# Side-chain swaps in a minibinder for a GIY-YIG domain-containing protein

Target, a GIY-YIG domain-containing protein: MTAYAYILRCADGTLYAGWTNDLRKRLAAHNAGRGAKYTKGRLPVELFYCEGFATKEEAMSREAAIKKMSRGKKLALRNVKIYG

Starting binder, 93 residues: SLEPLKDARYFLSRMKSFIQKAKAIGLPDFTDDDIREVEDAAAALETKIKAAEAAGGGELEAALAPLDETFNDAGEVFIDLTNIFDELYEKSQ

Backbone model:
């Protein structure tokens, strides 16, 4: 099973960091207006960045680290290819 | 294995730490209802953790599915509200 830490880019340009064990399902839920209060008013959202892990714990830890990054640091992540 | 229970306990501690931080900072636009939404999710997760801890033998396996479901639900609430909190905090600086 694979878990993911991810960043969405919202329609207003804001970034939403999260983690999930099912990235396709989660992205679809966000764009259907069932994902989160944060994204519901900022649709559509697009997957800006994702990183795969073997465990939920690893994905959660990475998500927490991403949330602490500045906006510029988060935007810089897109220039890095990640195998996961 | 006990990885689901260990992961859930770790996540509950993160939720509790956030609740304490949100109360201490006291952002006007992060309301008591927002904090309560995280508190309710944490309480629901804690209930399932305690049920799994109390389960024995074959009962443990039956307790793990509701724990995982509640963990995922709590995770979505926590992710949502922490993104909201962080945006409001940045605006208050």

Every structure and binding outcome here is a prediction, with no experimental measurement behind it.

The target site combines a strand, including Y16 through W19, with helices carrying R26, K37, Y38 and the stretch from K56 to K67. Binder helix 3 lies across the strand and reaches the surrounding helices. Helix 1 faces target E57, M60 and E63, while helix 2 supplies a salt bridge to target K37. Each mutant is compared with the current lead, initially the starting binder.

## 1. N83D

Q: Binder N83, on helix 3, rests against target Y16 and Y38 and hydrogen-bonds to the backbone of target A17. What does N83D do?

A: The swap is computed to be strongly unfavorable, and the binder cannot be placed reliably. Aspartate has nearly the same shape but is charged and lacks the amide's hydrogen-bond donor, which may suit this spot poorly.

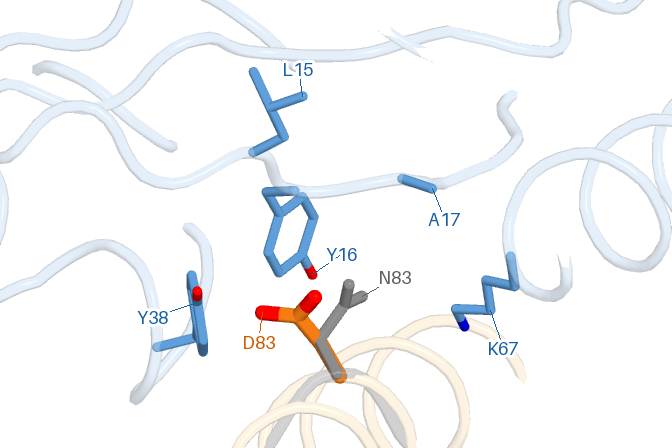
N83D laid onto the earlier design's pose, with the old side chain gray, the new one orange, and target residues including Y16, A17 and Y38 blue. Throughout, dashed lines are the polar contacts of just the one model drawn; the discussion ignores those that don't recur across predictions.

## 2. D80Y

Q: Binder D80, on helix 3, touches target A36 and K37 and hydrogen-bonds to the target backbone at K37 and Y38. How does D80Y fare?

A: It is computed to be strongly unfavorable, leaving the binding arrangement uncertain. A short carboxylate can accept hydrogen bonds from neighboring backbone NH groups, a geometry tyrosine probably cannot copy.

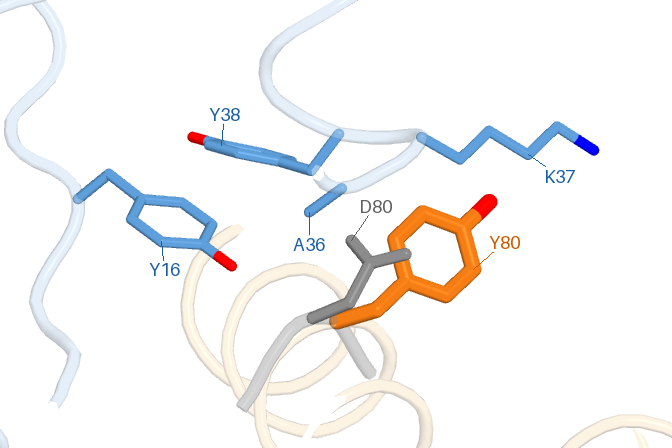
D80Y beside target Y16, A36, K37 and Y38.

## 3. D80A

Q: D80A leaves only a methyl group where the binder's aspartate meets the backbone of target K37 and Y38. What follows?

A: This mutant is also computed to be strongly unfavorable, with no dependable model of the complex. Alanine adds no bulk, so the missing hydrogen-bond acceptors are the likelier cause.

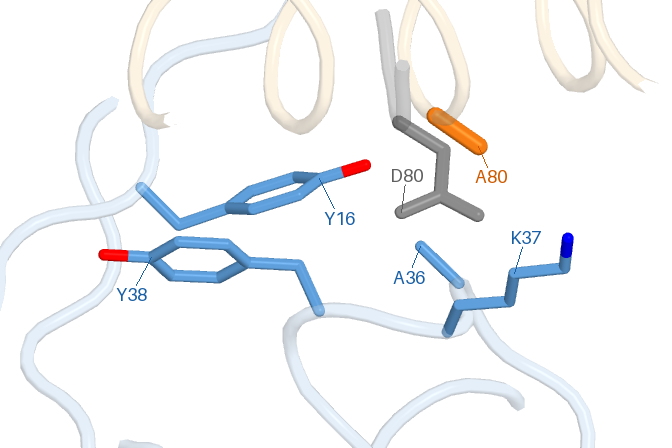
D80A near target A36, K37 and Y38.

## 4. N83W

Q: N83W puts an indole where the binder's amide contacts target Y16, A17 and Y38. What is the effect?

A: The swap is computed to be unfavorable. No trustworthy placement emerges, but a large ring plausibly cannot reproduce the amide's fit against the strand.

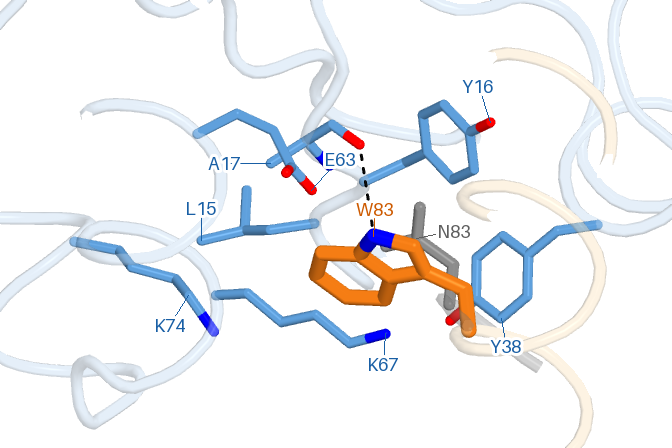
N83W among target Y16, A17, Y38, E63 and K67.

## 5. E3Q

Q: Binder E3, early in helix 1, sits near another acid, target E57. What happens with E3Q?

A: The change is computed to be strongly favorable, and this mutant becomes the current lead. Q3 settles against target T55, and binder D7 gains a hydrogen bond to the backbone of target E57. Glutamine keeps the length without the charge, probably easing repulsion so that helix 1 seats better.

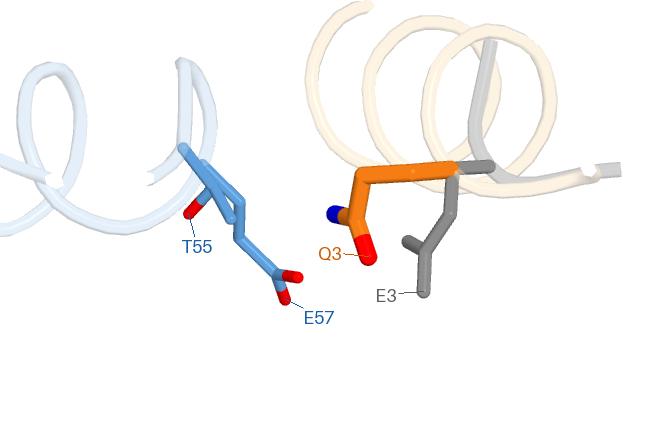
E3Q beside target T55 and E57.

## 6. D80L

Q: With Q3 in place, D80L makes the binder residue bonded to the backbone of target K37 and Y38 hydrophobic. How does it compare?

A: Leucine is computed to be strongly unfavorable, and the binder's position is unresolved. Like tyrosine and alanine, it lacks the carboxylate that appears to anchor this part of helix 3.

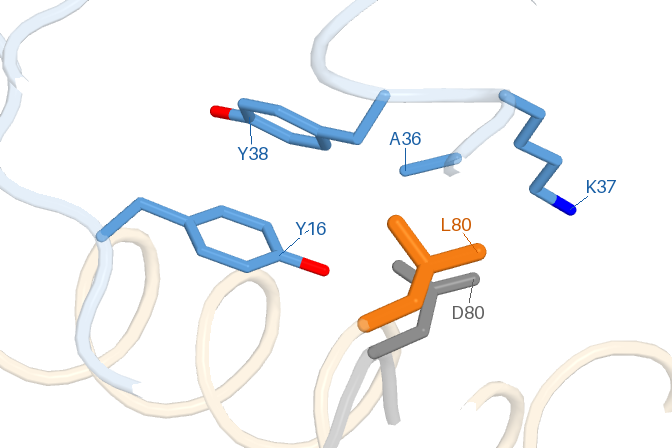
D80L with target A36, K37 and Y38.

## 7. D7A

Q: Binder D7, on helix 1, touches target K56 and hydrogen-bonds to the backbone of target E57, close to that residue's negative charge. What does D7A do?

A: It is computed to be strongly unfavorable. A7 touches target E57 without the hydrogen bond. Binder Q3 loses target T55, and binder K6 and Y10 lose their contacts with E57, although binder D34 gains a salt bridge to target K37. The backbone bond may hold helix 1 in place, outweighing the repulsion.

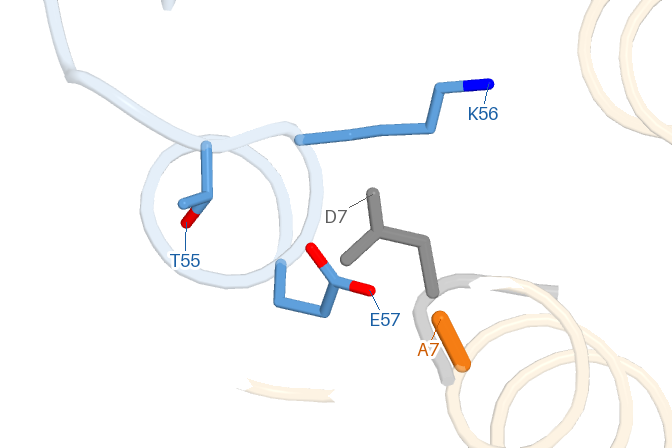
D7A beside target T55, K56 and E57.

## 8. N83D with Q3

Q: In the current lead, binder N83 still contacts target Y16, A17 and Y38. How does N83D fare in this background?

A: Again the swap is computed to be strongly unfavorable, without a reliable complex. The gain on helix 1 apparently cannot make up for losing the amide.

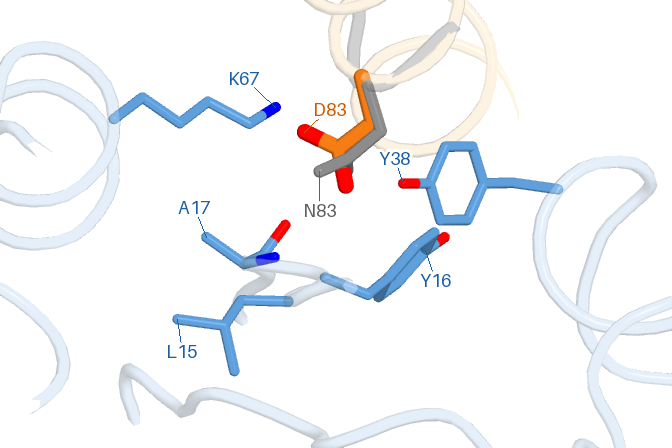
N83D laid onto the earlier design's pose, near target Y16, A17 and Y38.

## 9. N83Y

Q: N83Y replaces the binder amide lying against target Y16 and Y38 with another tyrosine. What is the result?

A: The mutant is computed to be strongly unfavorable, and its contacts are too uncertain to read. Aromatic rings can pack well together, but this spot may need asparagine's compact shape.

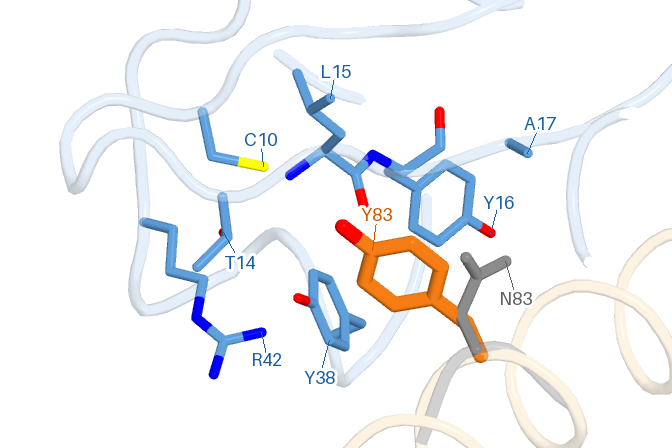
N83Y laid onto the earlier design's pose, near target Y16, A17, Y38 and R42.

## 10. F11L

Q: Binder F11, on helix 1, lies against the hydrophobic side chains of target W19 and M60. What comes of F11L?

A: Computed to be favorable, F11L joins E3Q in the current lead. Leucine keeps both partners, while binder E87 loses a hydrogen bond to target Y38. The smaller side chain may fit more easily, though the contacts do not explain the gain.

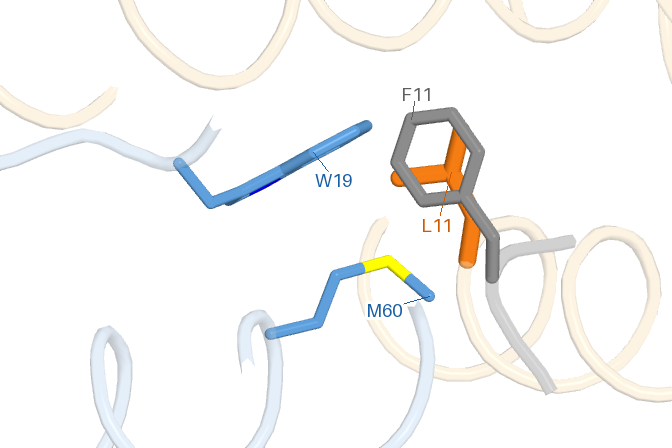
F11L with target W19 and M60.

## 11. D7R

Q: D7R reverses the charge of the binder residue that touches target K56 and bonds to the backbone of target E57. Which way does it go?

A: The reversal is computed to be unfavorable. Arginine forms a salt bridge with target E57 but gives up the backbone bond and approaches positive target K56. Binder Q3, Y10 and E87 lose contacts with target T55, E57 and R42, respectively. As with alanine, the backbone bond seems hard to replace.

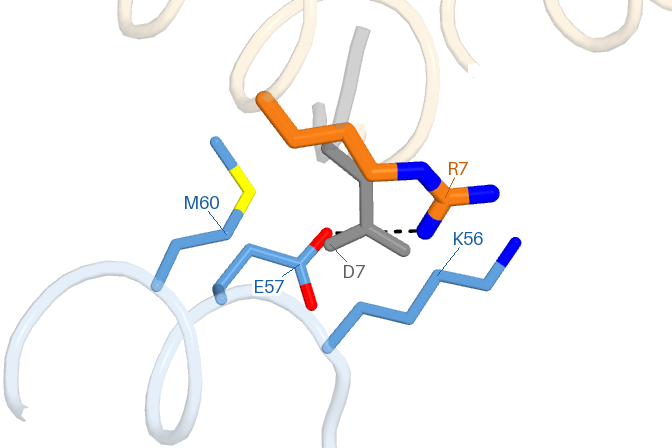
D7R near target K56, E57 and M60.

## 12. N83F

Q: Binder N83 reaches the backbone of target A17 alongside target Y16 and Y38. How does N83F compare?

A: Phenylalanine is computed to be strongly unfavorable. It touches target Y16, A17, Y38 and K67 but makes no hydrogen bond. Binder N72 gains a bond to target K56, while binder Y10, R14 and I84 lose packing against target S61, A64 and Y38, respectively. The ring may nudge the whole binder out of position.

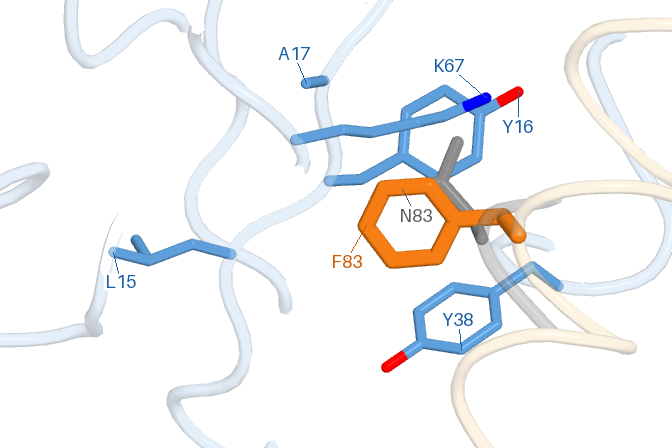
N83F among target Y16, A17, Y38 and K67.

## 13. N83Y with Q3 and L11

Q: The current lead now carries L11, with binder N83 still against target Y16, A17 and Y38. What does N83Y do here?

A: Once more it is computed to be strongly unfavorable. Tyrosine keeps those partners, including a hydrogen bond to the A17 backbone, and adds target K67. Binder N72 and D86 gain polar contacts with target K56 and K67, yet binder Y10 and R14 lose target S61 and A64. A backbone bond alone seems insufficient without the matching shape.

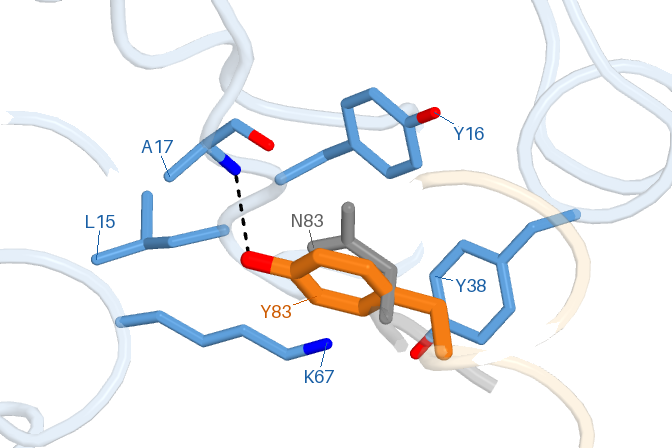
N83Y beside target Y16, A17, Y38 and K67.

## 14. F71V

Q: Binder F71, on helix 3, leans on target K56 and M60 in the current lead. What is the effect of F71V?

A: The swap is computed to be favorable and is carried forward. Valine contacts target W19 instead. Binder D68 and N72 gain hydrogen bonds to target K56, and binder E87 regains its bond to target Y38. Removing the ring may give these polar groups room to meet.

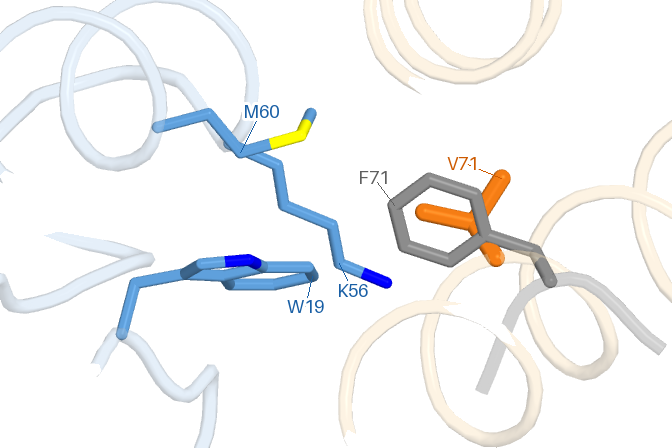
F71V with target W19, K56 and M60.

## 15. V71L

Q: Binder V71 now rests on target W19. What happens when V71L lengthens it?

A: The change is computed to be about neutral, so valine stays. Leucine only grazes target W19 and K56, and the backbone of binder D68 loses its bond to K56. Either aliphatic residue appears acceptable, suggesting that this bond is not the source of valine's advantage over phenylalanine.

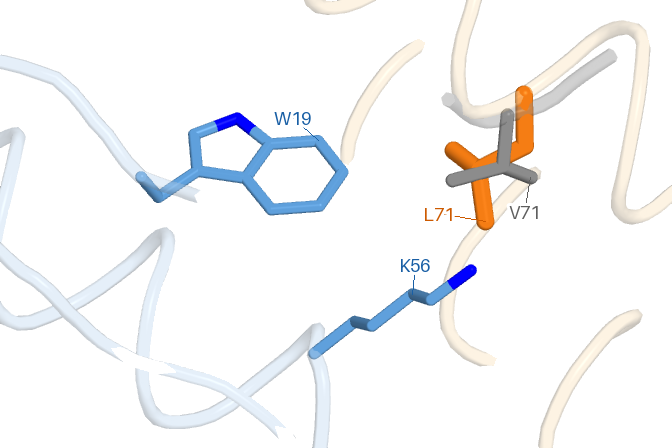
V71L beside target W19 and K56.

## 16. N83L

Q: N83L places a nonpolar side chain of similar size where the binder's amide meets target Y16, A17 and Y38. How does it fare?

A: This mutant is computed to be unfavorable. Leucine touches target Y16 and K67 but loses Y38 and the A17 bond, and binder E87 loses its hydrogen bond to target Y38. Similar size without the polar group apparently falls short.

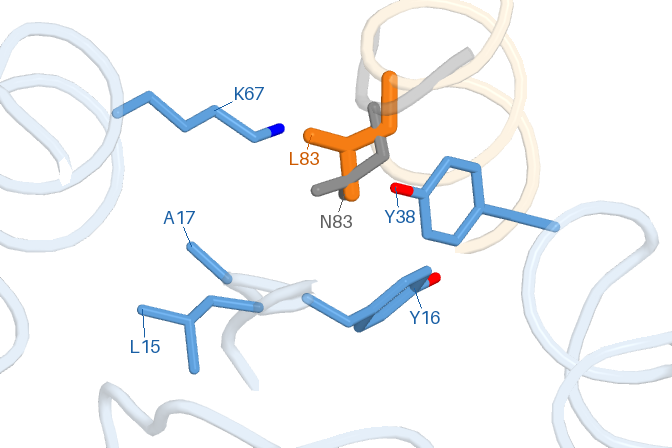
N83L among target Y16, A17, Y38 and K67.

## 17. N72Q

Q: Binder N72, on helix 3, hydrogen-bonds to target K56. What does the extra methylene of N72Q do?

A: Its effect is computed to be roughly neutral, and N72 remains. Glutamine touches target W19, N21 and K56 and hydrogen-bonds to N21 and K56, while binder D68 loses its backbone bond to K56. Greater flexibility may offset the added contacts.

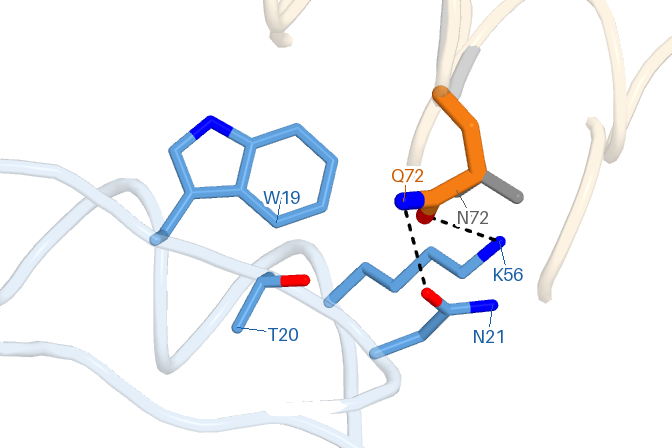
N72Q near target W19, N21 and K56.

## 18. Y10F

Q: Binder Y10, on helix 1, lies across target E57, M60 and S61. What follows when Y10F removes its hydroxyl?

A: The swap is computed to be essentially neutral and is not kept. Phenylalanine has the same partners, suggesting that the ring does the work.

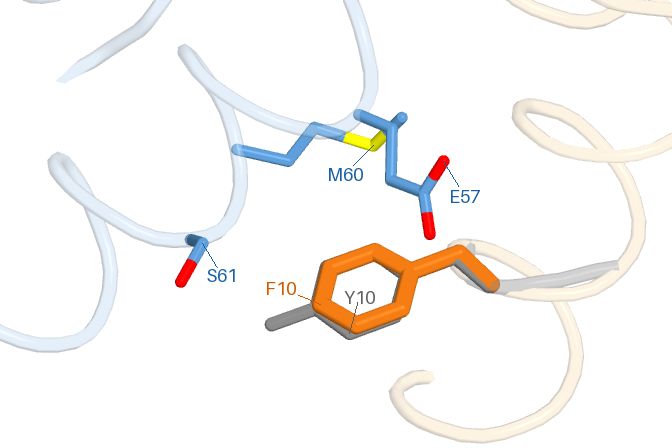
Y10F with target E57, M60 and S61.

## 19. T82E

Q: Binder T82, on helix 3, hydrogen-bonds to target K67. How does T82E compare?

A: Glutamate is computed to be about neutral, leaving the current lead unchanged. It lies against target K67 and forms a salt bridge with it, but also approaches negative target E63. Attraction and repulsion may cancel.

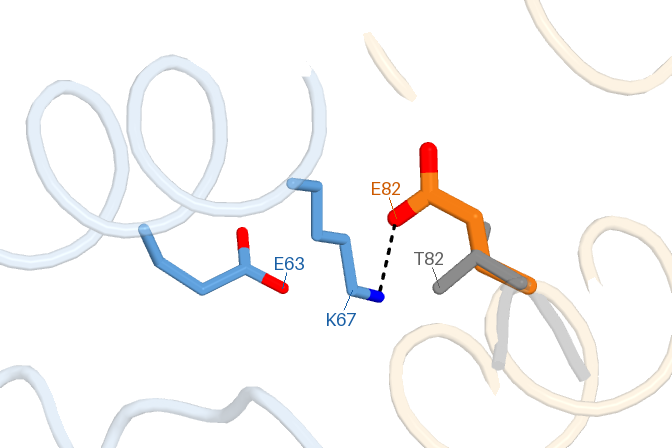
T82E beside target E63 and K67.

## The best design

The overall best carries E3Q, F11L and F71V, a combination computed to be strongly favorable relative to the start.

Final binder: SLQPLKDARYLLSRMKSFIQKAKAIGLPDFTDDDIREVEDAAAALETKIKAAEAAGGGELEAALAPLDETVNDAGEVFIDLTNIFDELYEKSQ

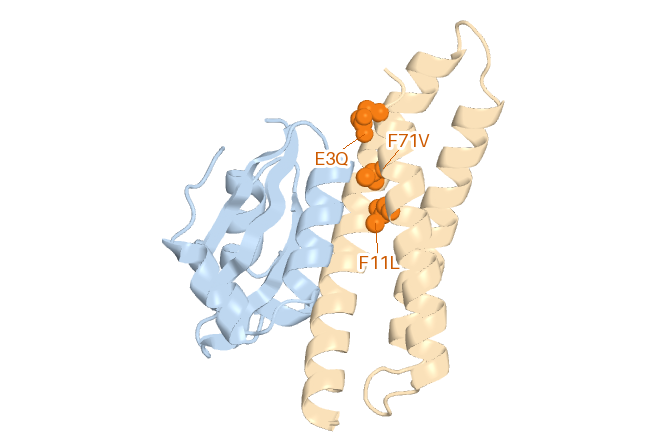
The whole final complex, with the target pale blue, the binder pale orange, and side chains that differ from the start as orange spheres.

## What this target wants from a binder

The predictions favor short polar side chains that reach the target's backbone: binder D80 at target K37 and Y38, binder N83 at target A17, and binder D7 at target E57. Every replacement tried at these positions is computed to be unfavorable, even those adding packing or a salt bridge.

Near target W19 and M60, the models prefer aliphatic residues to phenylalanine, with leucine at binder position 11 and valine or leucine at 71. They also favor neutral glutamine over glutamate at binder position 3. There is more freedom at binder positions 10 (tyrosine or phenylalanine), 72 (asparagine or glutamine) and 82 (threonine or glutamate).

In the final model, binder I79 covers the target strand and binder I84 meets target K37 and Y38. Binder R14, E37, D68, E76 and E87 form salt bridges with target E63, K37, K56, R26 and R42, respectively, though no swap tests these positions.

For predicted binding, avoid an acid at binder position 3, avoid trading the backbone hydrogen bonds for bulk or charge, and do not assume that more contacts make a better fit.